# A minibinder on the surface of a Knr4/Smi1-like protein

The surface covered in this study belongs to a Knr4/Smi1-like domain-containing protein from Pseudomonadota. It consists mostly of loops, with a little helix and strand, and mixes acidic side chains with nonpolar ones. A 65-residue binder lies against it, using its first and third helices and its N-terminal loop.

Target sequence: MHTIKHILEKFSNDPRIDVFPSDSPLPILPNCLSYPPDLAEFYKLCGGAQLFSPKNESISFTILPPQQIKQSNTEIVCTPCDDDISSSWYLICKTYNNDYISIDLSIERSGRCYDSNFEIHGVAGSCPIIALSFKELLMSIYTSDGDDIFWRNRNYGDAYD

Starting binder: SLSQKAREKMKELLKEVFKDGDLDIDDVSDYMEEKGVRDYVEDDEEYDLFLEVFKRRIRIYKKNR

The two are predicted to dock like this:
Amino acid sequence: MHTIKHILEKFSNDPRIDVFPSDSPLPILPNCLSYPPDLAEFYKLCGGAQLFSPKNESISFTILPPQQIKQSNTEIVCTPCDDDISSSWYLICKTYNNDYISIDLSIERSGRCYDSNFEIHGVAGSCPIIALSFKELLMSIYTSDGDDIFWRNRNYGDAYD
Amino acid sequence: SLSQKAREKMKELLKEVFKDGDLDIDDVSDYMEEKGVRDYVEDDEEYDLFLEVFKRRIRIYKKNR
């Protein structure tokens, strides 16, 4: 059981992690979307984080600053795809190889995180759910120690069912 | 995995295709040759991956427009 404050204490005490200052508000969302409370609390307390270093053969992760949080489809596939379930997916994390993790901001699937790498983003049957909340995403990255793709052996199913 | 150069080229082409909206899946290979995609990939394996991903993106767009 972890609070956002407890997680940020762990991050701040870890020399492998750089926690960014809180400089910008989260972007305004369409009426049908909302930020999960754990995500909202995180961005009240900081502006993202760099977990592990890309220089050390670590699998590193950047929890994105608010300025880089936007609809995943517009960045990854260059169109909103308004009628697809991925239309509620927003960028939340950038991985060591410049791929993305998305978070679902719909009410129905609030806080689910997906592997949105360039080759599989939005592809039914090939797009795994990798965390069930923003808090779980943060702790999964932290406990990975930069050693592994933490979701490789995880089985939360496909984003499309 | 697609290189950063290949990904940037694919995004450029997707924006062009989505602006016009009419690239037939059967014409994708010829379109890629016309646009010089071979200059943005390292080898045939990356070219084939580019073709696969590019077609998939176009199919998804057509179903959601």
């Amino acid at each position: 059981m972890h609070t956002i404050k407890h997680i940020l204490e762990k991050f701040s005490n870890d020399p492998r992690i750089d926690v960014f200052p809180s400089d910008s508000p989260l972007p305004i969302l369409p009426n049908c979307l909302s930020y999960p409370p754990d995500l909202a609390e995180f961005y009240k307390l900081c502006g993202g984080a760099q977990l592990f270093s890309p220089k050390n053969e670590s699998i590193s992760f950047t929890i994105l600053p608010p300025q880089q949080i936007k609809q995943s489809n517009t960045e990854i596939v260059c169109t909103p795809c308004d009628d697809d379930i991925s239309s509620s997916w927003y960028l939340i994390c950038k991985t060591y190889n410049n791929d993305y993790i998305s978070i679902d901001l719909s009410i129905e699937r609030s806080g689910r995180c997906y592997d949105s790498n360039f080759e599989i983003h939005g592809v039914a049957g090939s797009c795994p759910i990798i965390a069930l909340s923003f808090k779980e995403l943060l702790m999964s990255i932290y406990t990975s120690d930069g050693d592994d793709i933490f979701w490789r052996n995880r089985n939360y199913g496909d984003a499309y069912d | 995995s697609l290189s950063q150069k290949a990904r940037e080229k694919m995004k450029e082409l997707l924006k062009e295709v989505f602006k016009d909206g009419d690239l037939d899946i059967d014409d994708v290979s010829d379109y890629m040759e016309e646009k010089g995609v071979r200059d943005y990939v390292e080898d045939d394996e990356e070219y084939d991956l580019f073709l696969e991903v590019f077609k998939r993106r176009i199919r998804i767009y057509k179903k959601n427009r």

All structures and binding effects described here are model predictions, and experiments might show otherwise. Each variant carries one or more swaps in the binder and is compared with the baseline, the best design up to that point.

## 1. Arg56Glu

In the Arg56Glu mutant, predicted binding is enhanced. On helix 3, the arginine hydrogen-bonds to the backbone of target Glu119 and rests against target Val123. Glutamate keeps only the Val123 contact, so the contacts do not explain the gain. One possibility is that it relieves charge repulsion with the binder's neighboring Arg57. Glu56 enters the baseline.

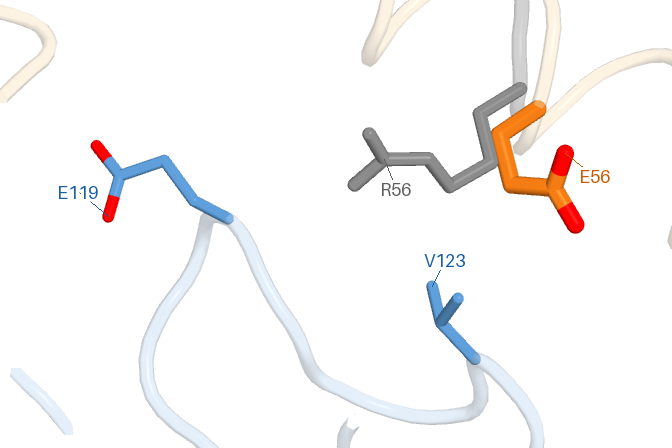
Arg56Glu beside target Glu119 and Val123, with the old side chain gray, the new one orange and target residues blue. Each close-up shows one of several predicted models, with close polar atoms joined by dashes; the text goes by what most predictions agree on, which may be fewer bonds.

## 2. Arg57Met

With Arg57Met, computed affinity stays about level with the baseline. This helix 3 arginine lies against target Val77 and hydrogen-bonds to the backbone of Phe118. Methionine gives up the bond but touches both residues, while binder Val53 and Ile60 reach target Phe118 and Gly122, respectively. The added packing may offset the loss. Arg57 stays.

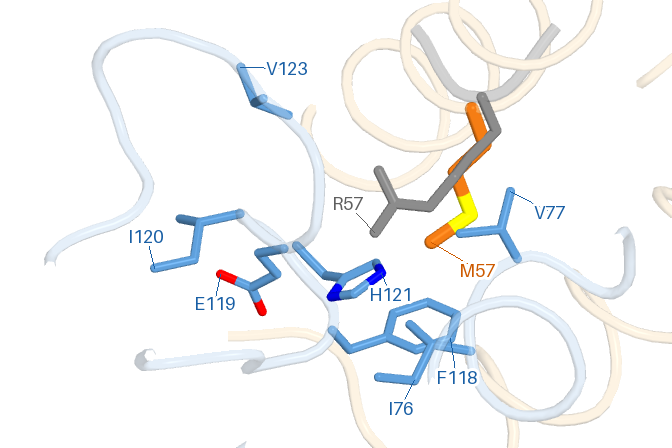
Arg57Met among target Val77, Phe118 and His121.

## 3. Lys15Ile/Val53Ala

The binder is changed by Lys15Ile/Val53Ala, and predicted binding is severely impaired. On helix 1, isoleucine touches target Cys78 as lysine does. On helix 3, the smaller alanine loses valine's contact with target Glu119. Binder Lys11 also loses its hydrogen bond to the target's Glu75 backbone. The cost cannot be assigned to either swap, and neither is kept.

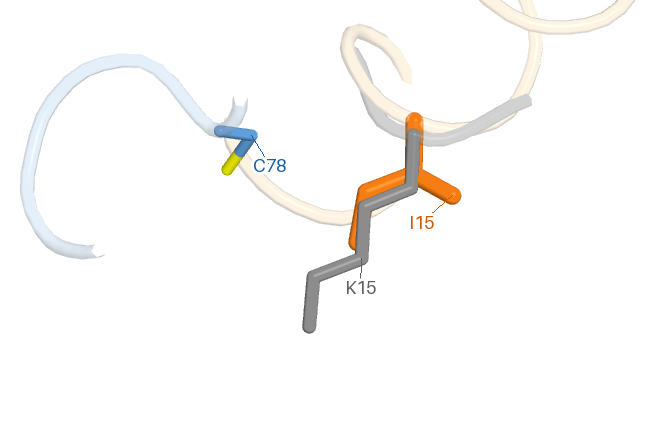
Lys15Ile next to target Cys78.

## 4. Leu2Lys

Leu2Lys greatly destabilizes the modelled complex. In the N-terminal loop, leucine nestles against target Phe118 and Glu119 and makes a backbone hydrogen bond to the latter. With lysine, the binder cannot be placed reliably. Despite the nearby acid, this spot appears to need a nonpolar side chain more than a positive charge. Leu2 remains.

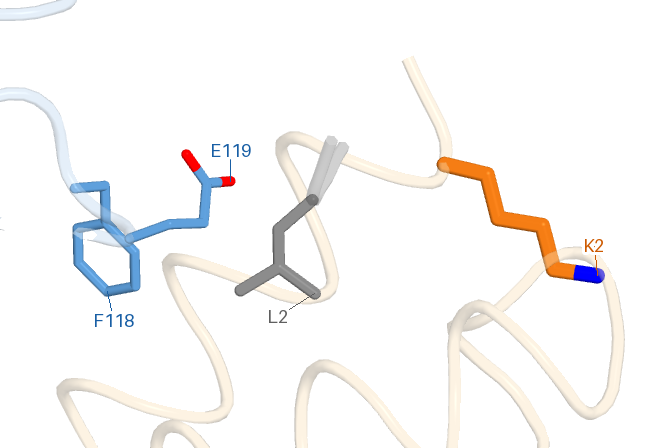
Leu2Lys, overlaid on the baseline's pose, with target Phe118 and Glu119.

## 5. Leu14Lys

The Leu14Lys variant is predicted to bind far worse and is dropped. The helix 1 leucine only grazes target Val77 and Cys78. Lysine leans on Cys78 and hydrogen-bonds to the backbone of target Ile76, but binder Lys11 loses its bond to the Glu75 backbone. The new charge may disturb Lys11, or the leucine may support the binder's own fold.

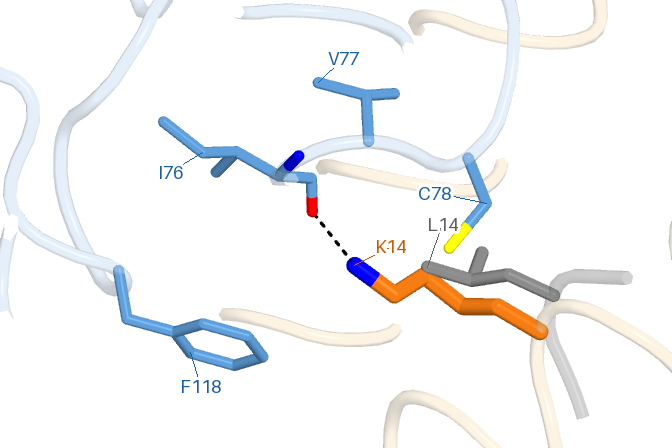
Leu14Lys near target Ile76, Val77 and Cys78.

## 6. Arg57Phe

With Arg57Phe, predicted binding worsens sharply. The ring touches target Val77 and Phe118 but cannot make arginine's hydrogen bond. Binder Phe18, Val53 and Ile60 gain contacts with target Val77, Phe118 and Gly122, respectively. Methionine gives much the same picture without a penalty, which suggests that the rigid ring fits poorly. The baseline keeps arginine.

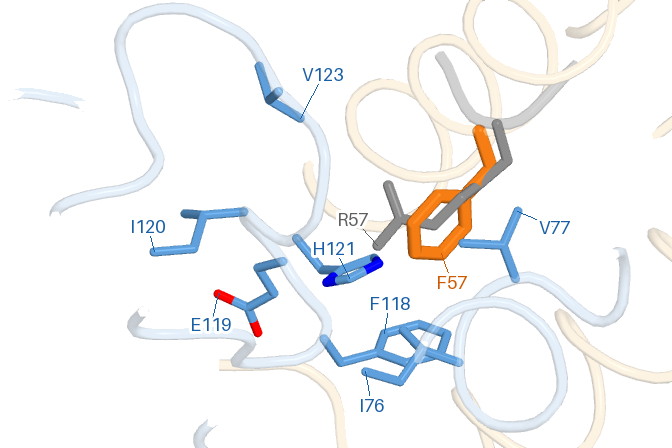
Arg57Phe among target Val77, Phe118 and His121.

## 7. Gln4Met/Asn64Ser

In the Gln4Met/Asn64Ser mutant, predicted binding is essentially preserved. Methionine on helix 1 meets target Asn98 just as glutamine does. Near the end of helix 3, serine keeps asparagine's contact with target Cys81 but loses its hydrogen bond to the Asp84 backbone. Binder Ile60 picks up target Gly122. Both positions seem tolerant, unless their effects cancel. Neither swap is adopted.

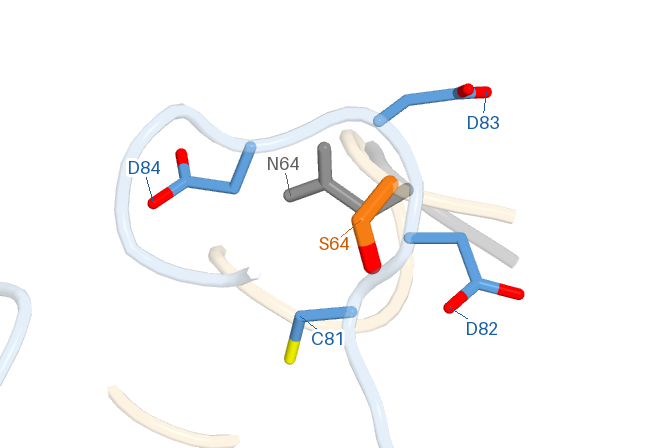
Asn64Ser beside target Cys81, Asp83 and Asp84.

## 8. Leu49Met

Computed affinity for Leu49Met shows no real departure from the baseline. Leucine on helix 3 sits against target Glu119, whereas the similarly sized methionine merely brushes it. Close packing here probably contributes little, and Leu49 is retained.

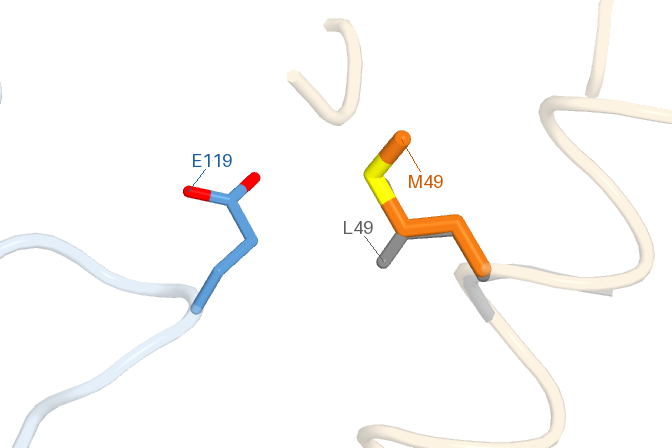
Leu49Met next to target Glu119.

## 9. Lys11Glu

Changing the binder by Lys11Glu brings a large loss of predicted binding. From helix 1, lysine forms a salt bridge with target Glu75, hydrogen-bonds to its backbone and lies along Cys78 and Phe118. Glutamate keeps only the packing, and binder Gln4 slips off target Asn98. An attractive charge pair probably becomes a repulsive one. Lys11 stays.

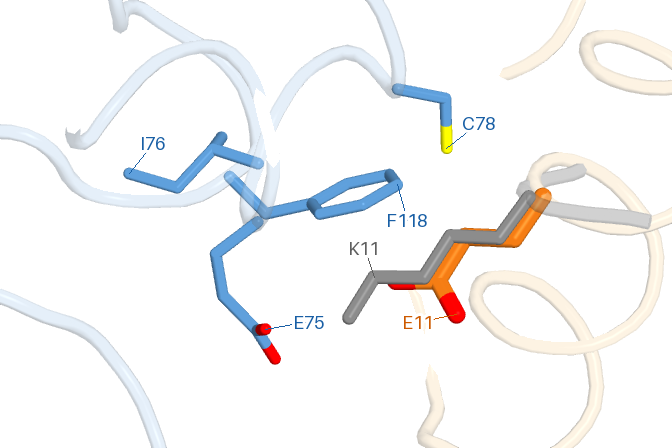
Lys11Glu with target Glu75, Cys78 and Phe118.

## 10. Arg57Leu

Arg57Leu is computed to destabilize the complex severely. Arginine reaches past target Val77 to the Phe118 backbone, but the leucine variant has no dependable binding geometry. Since methionine is tolerated, lost charge alone cannot be the cause. A shorter, branched side chain may simply have the wrong shape. The swap is discarded.

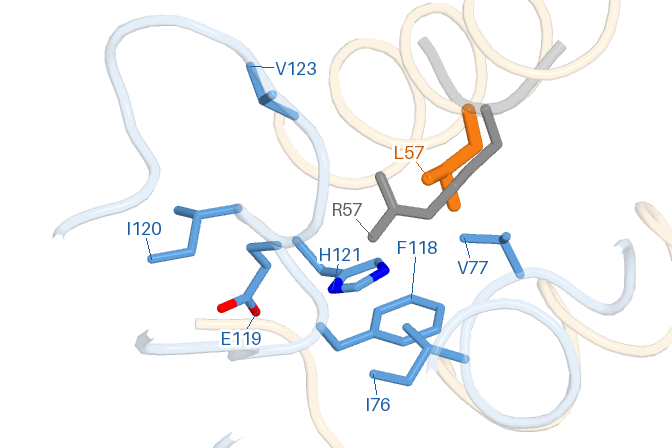
Arg57Leu among target Val77, Phe118 and His121.

## 11. Ile60Asn

The Ile60Asn variant is predicted to bind better and joins the baseline. Isoleucine on helix 3 only skims target Cys81 and Gly122, and asparagine is just as lightly engaged with Gly122 and Val123. Binder Asn64 even loses its hydrogen bond to the target's Asp84 backbone. These contacts leave the improvement unexplained.

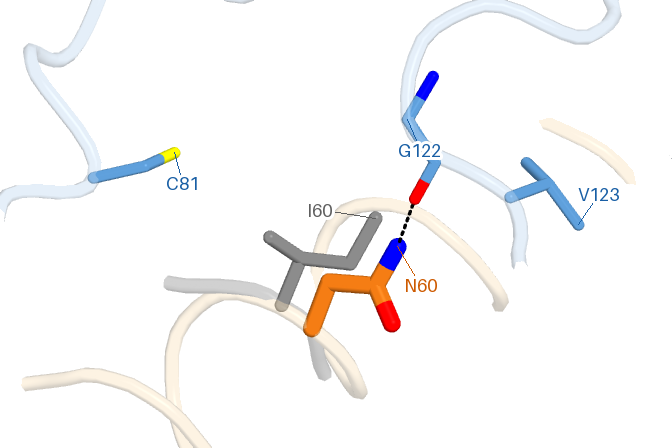
Ile60Asn near target Cys81, Gly122 and Val123.

## 12. Arg57Lys

Under Arg57Lys, predicted binding worsens. In this baseline, arginine hydrogen-bonds to the backbones of target Phe118 and His121. Lysine touches Val77 and Phe118 and keeps the Phe118 bond, but misses His121. Binder Tyr61 gains target Thr79, while Leu49 leaves Glu119. Positive charge is evidently not enough. Lysine may neither bridge the loop as arginine does nor suit nonpolar packing as methionine does. Arg57 is kept.

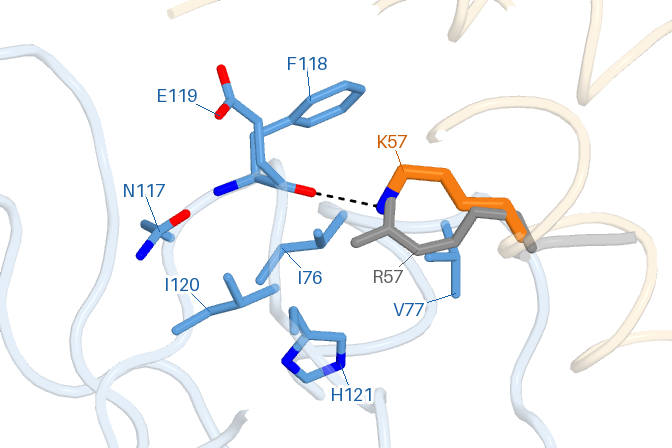
Arg57Lys among target Val77, Phe118 and His121.

## 13. Glu56Asn

The Glu56Asn mutant roughly preserves predicted binding. Glutamate touches target Val123, while the shorter, neutral asparagine makes no lasting contact with the target. The earlier gain at this position therefore seems to come from removing arginine more than from adding an acid. Glu56 remains.

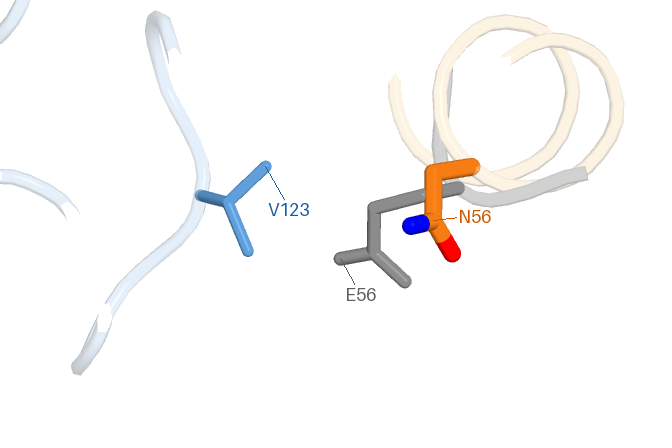
Glu56Asn beside target Val123.

## 14. Phe18Tyr/Asn60Leu

Computed affinity for Phe18Tyr/Asn60Leu improves on the baseline. On helix 1, tyrosine keeps phenylalanine's contact with target Thr79, adds Cys78, and uses its hydroxyl to hydrogen-bond to the Val77 backbone. Leucine settles against target Val77, Cys81 and Asp84, where asparagine only brushes Gly122 and Val123. Binder Val53 also gains target Phe118, and Asn64 gains Cys81 and Asp83. Either swap could be responsible, and both are carried forward.

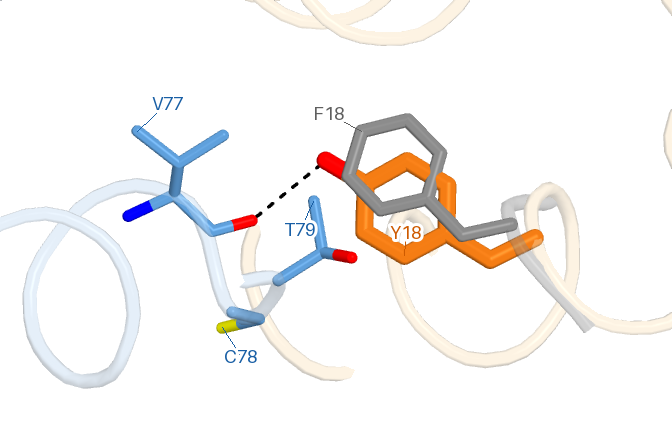
Phe18Tyr with target Val77, Cys78 and Thr79.

## 15. Arg57His/Leu60Arg

The binder is changed by Arg57His/Leu60Arg, and predicted binding is impaired. Histidine keeps the contact with target Val77 and the Phe118 backbone bond, but not the bond to His121. Arg60 trades leucine's packing for a salt bridge with target Asp84 and hydrogen bonds to Asn73, Ser86 and the Gly122 backbone. Binder Leu49 loses target Glu119, and Asn64 loses Cys81 and Asp83. The new polar bonds apparently fail to cover the losses, though the swaps cannot be judged separately. Both are set aside.

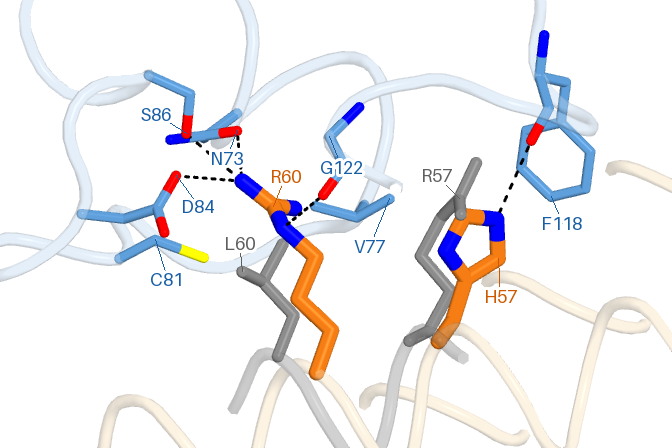
Arg57His/Leu60Arg with target Asn73, Val77, Asp84, Ser86, Phe118 and Gly122.

## 16. Lys11Ile

Lys11Ile destabilizes the modelled complex. Isoleucine still meets target Cys78 and Phe118, but forms neither the salt bridge nor the backbone hydrogen bond with Glu75. Binder Val53 also loses target Phe118. Together with the glutamate variant, this suggests that lysine's charged tip matters beyond the packing of its stem. Lys11 is retained.

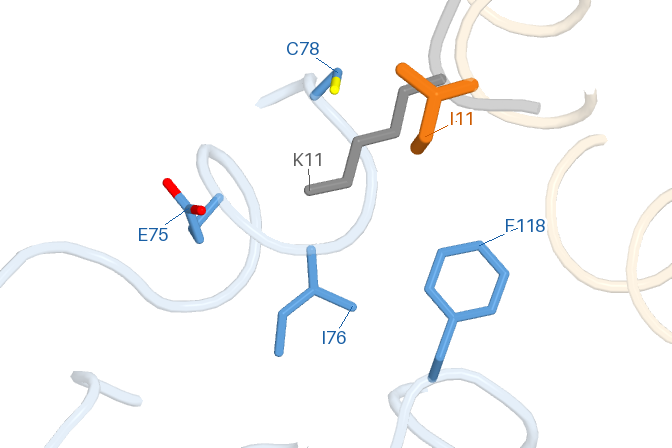
Lys11Ile with target Glu75, Cys78 and Phe118.

## 17. Leu2Arg/Gln4Arg

The Leu2Arg/Gln4Arg variant is predicted to bind worse and is not taken up. Arg2 hardly reaches target Glu119, giving up leucine's backbone hydrogen bond and its contact with Phe118. Arg4 loses glutamine's faint contact with target Asn98. The result with Leu2Lys makes position 2 the likelier cause, although Gln4Arg is not tested alone.

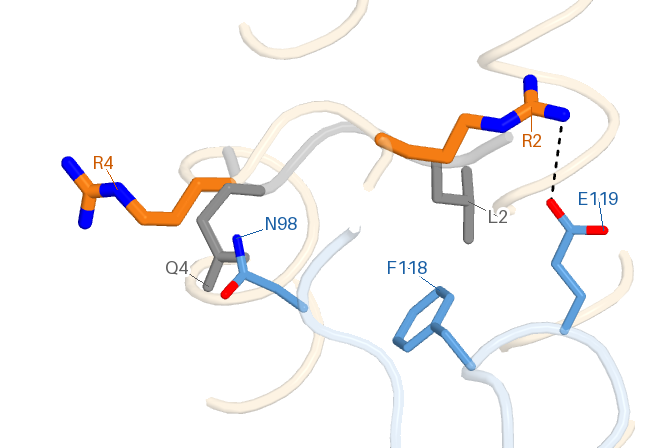
Leu2Arg/Gln4Arg near target Asn98, Phe118 and Glu119.

## 18. Tyr61Trp

With Tyr61Trp, predicted binding holds about steady. Tyrosine on helix 3 makes only glancing contact with target Thr79, and the larger indole rests on it more fully. This edge of the interface seems to accept extra bulk without rewarding it. Tyr61 stays.

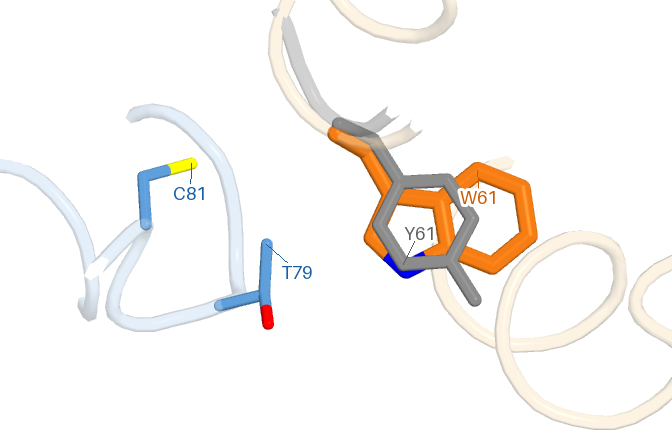
Tyr61Trp beside target Thr79 and Cys81.

## 19. Arg7Trp/Leu49Phe

In the Arg7Trp/Leu49Phe mutant, predicted binding is greatly diminished. From helix 1, Arg7 forms a salt bridge with target Asp99, hydrogen-bonds to the Asn98 backbone and lies against Phe118. Leu49 touches target Glu119. With both rings in place, no credible arrangement of the complex emerges. Losing arginine's polar bonds is a plausible cause, but crowding by Phe49 cannot be excluded. Neither swap is kept.

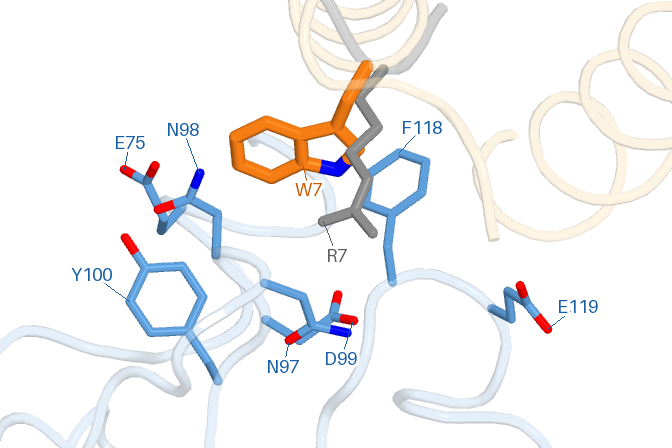
Arg7Trp with target Asn98, Asp99 and Phe118.

## What the target asks of a binder

The best design is the variant from section 14, which differs from the start by Phe18Tyr/Arg56Glu/Ile60Leu. It is predicted to bind far better than the starting binder, and its interface is modelled with confidence.

Final binder: SLSQKAREKMKELLKEVYKDGDLDIDDVSDYMEEKGVRDYVEDDEEYDLFLEVFKERIRLYKKNR

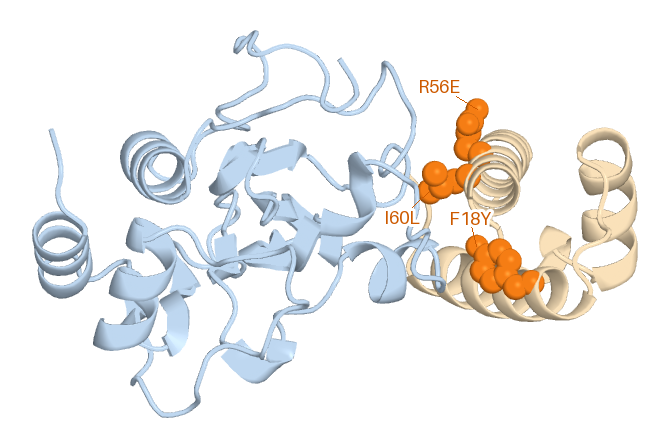
The whole final complex, with the target pale blue, the binder pale orange and the side chains that differ from the start as orange spheres.

The predictions favor a binder that surrounds target Phe118 with nonpolar surface, supplied by Leu2, Met10, Val53 and the stems of Arg7 and Lys11. They favor positive charge at particular positions: lysine at 11 for target Glu75 and, less certainly, arginine at 7 for Asp99. Position 57 is best left as arginine, bonded to the target's Phe118 and His121 backbones, with methionine the only tolerated replacement among those tried.

Along the target's stretch from Val77 to Asp84, the predictions favor Tyr18 and Leu60 as a pair, combining a backbone hydrogen bond with close packing. Position 56 does better with glutamate or asparagine than with arginine. Positions 4, 49, 61 and 64 accept the replacements that were tested gently there, such as methionine at 49 or tryptophan at 61, without predicted benefit.

The changes to avoid are positive charge in place of Leu2 or Leu14, an acidic or nonpolar residue at 11, and phenylalanine, leucine or lysine at 57. Although the target surface is acidic, neither added positive charge nor additional contacts are enough in themselves to improve predicted binding.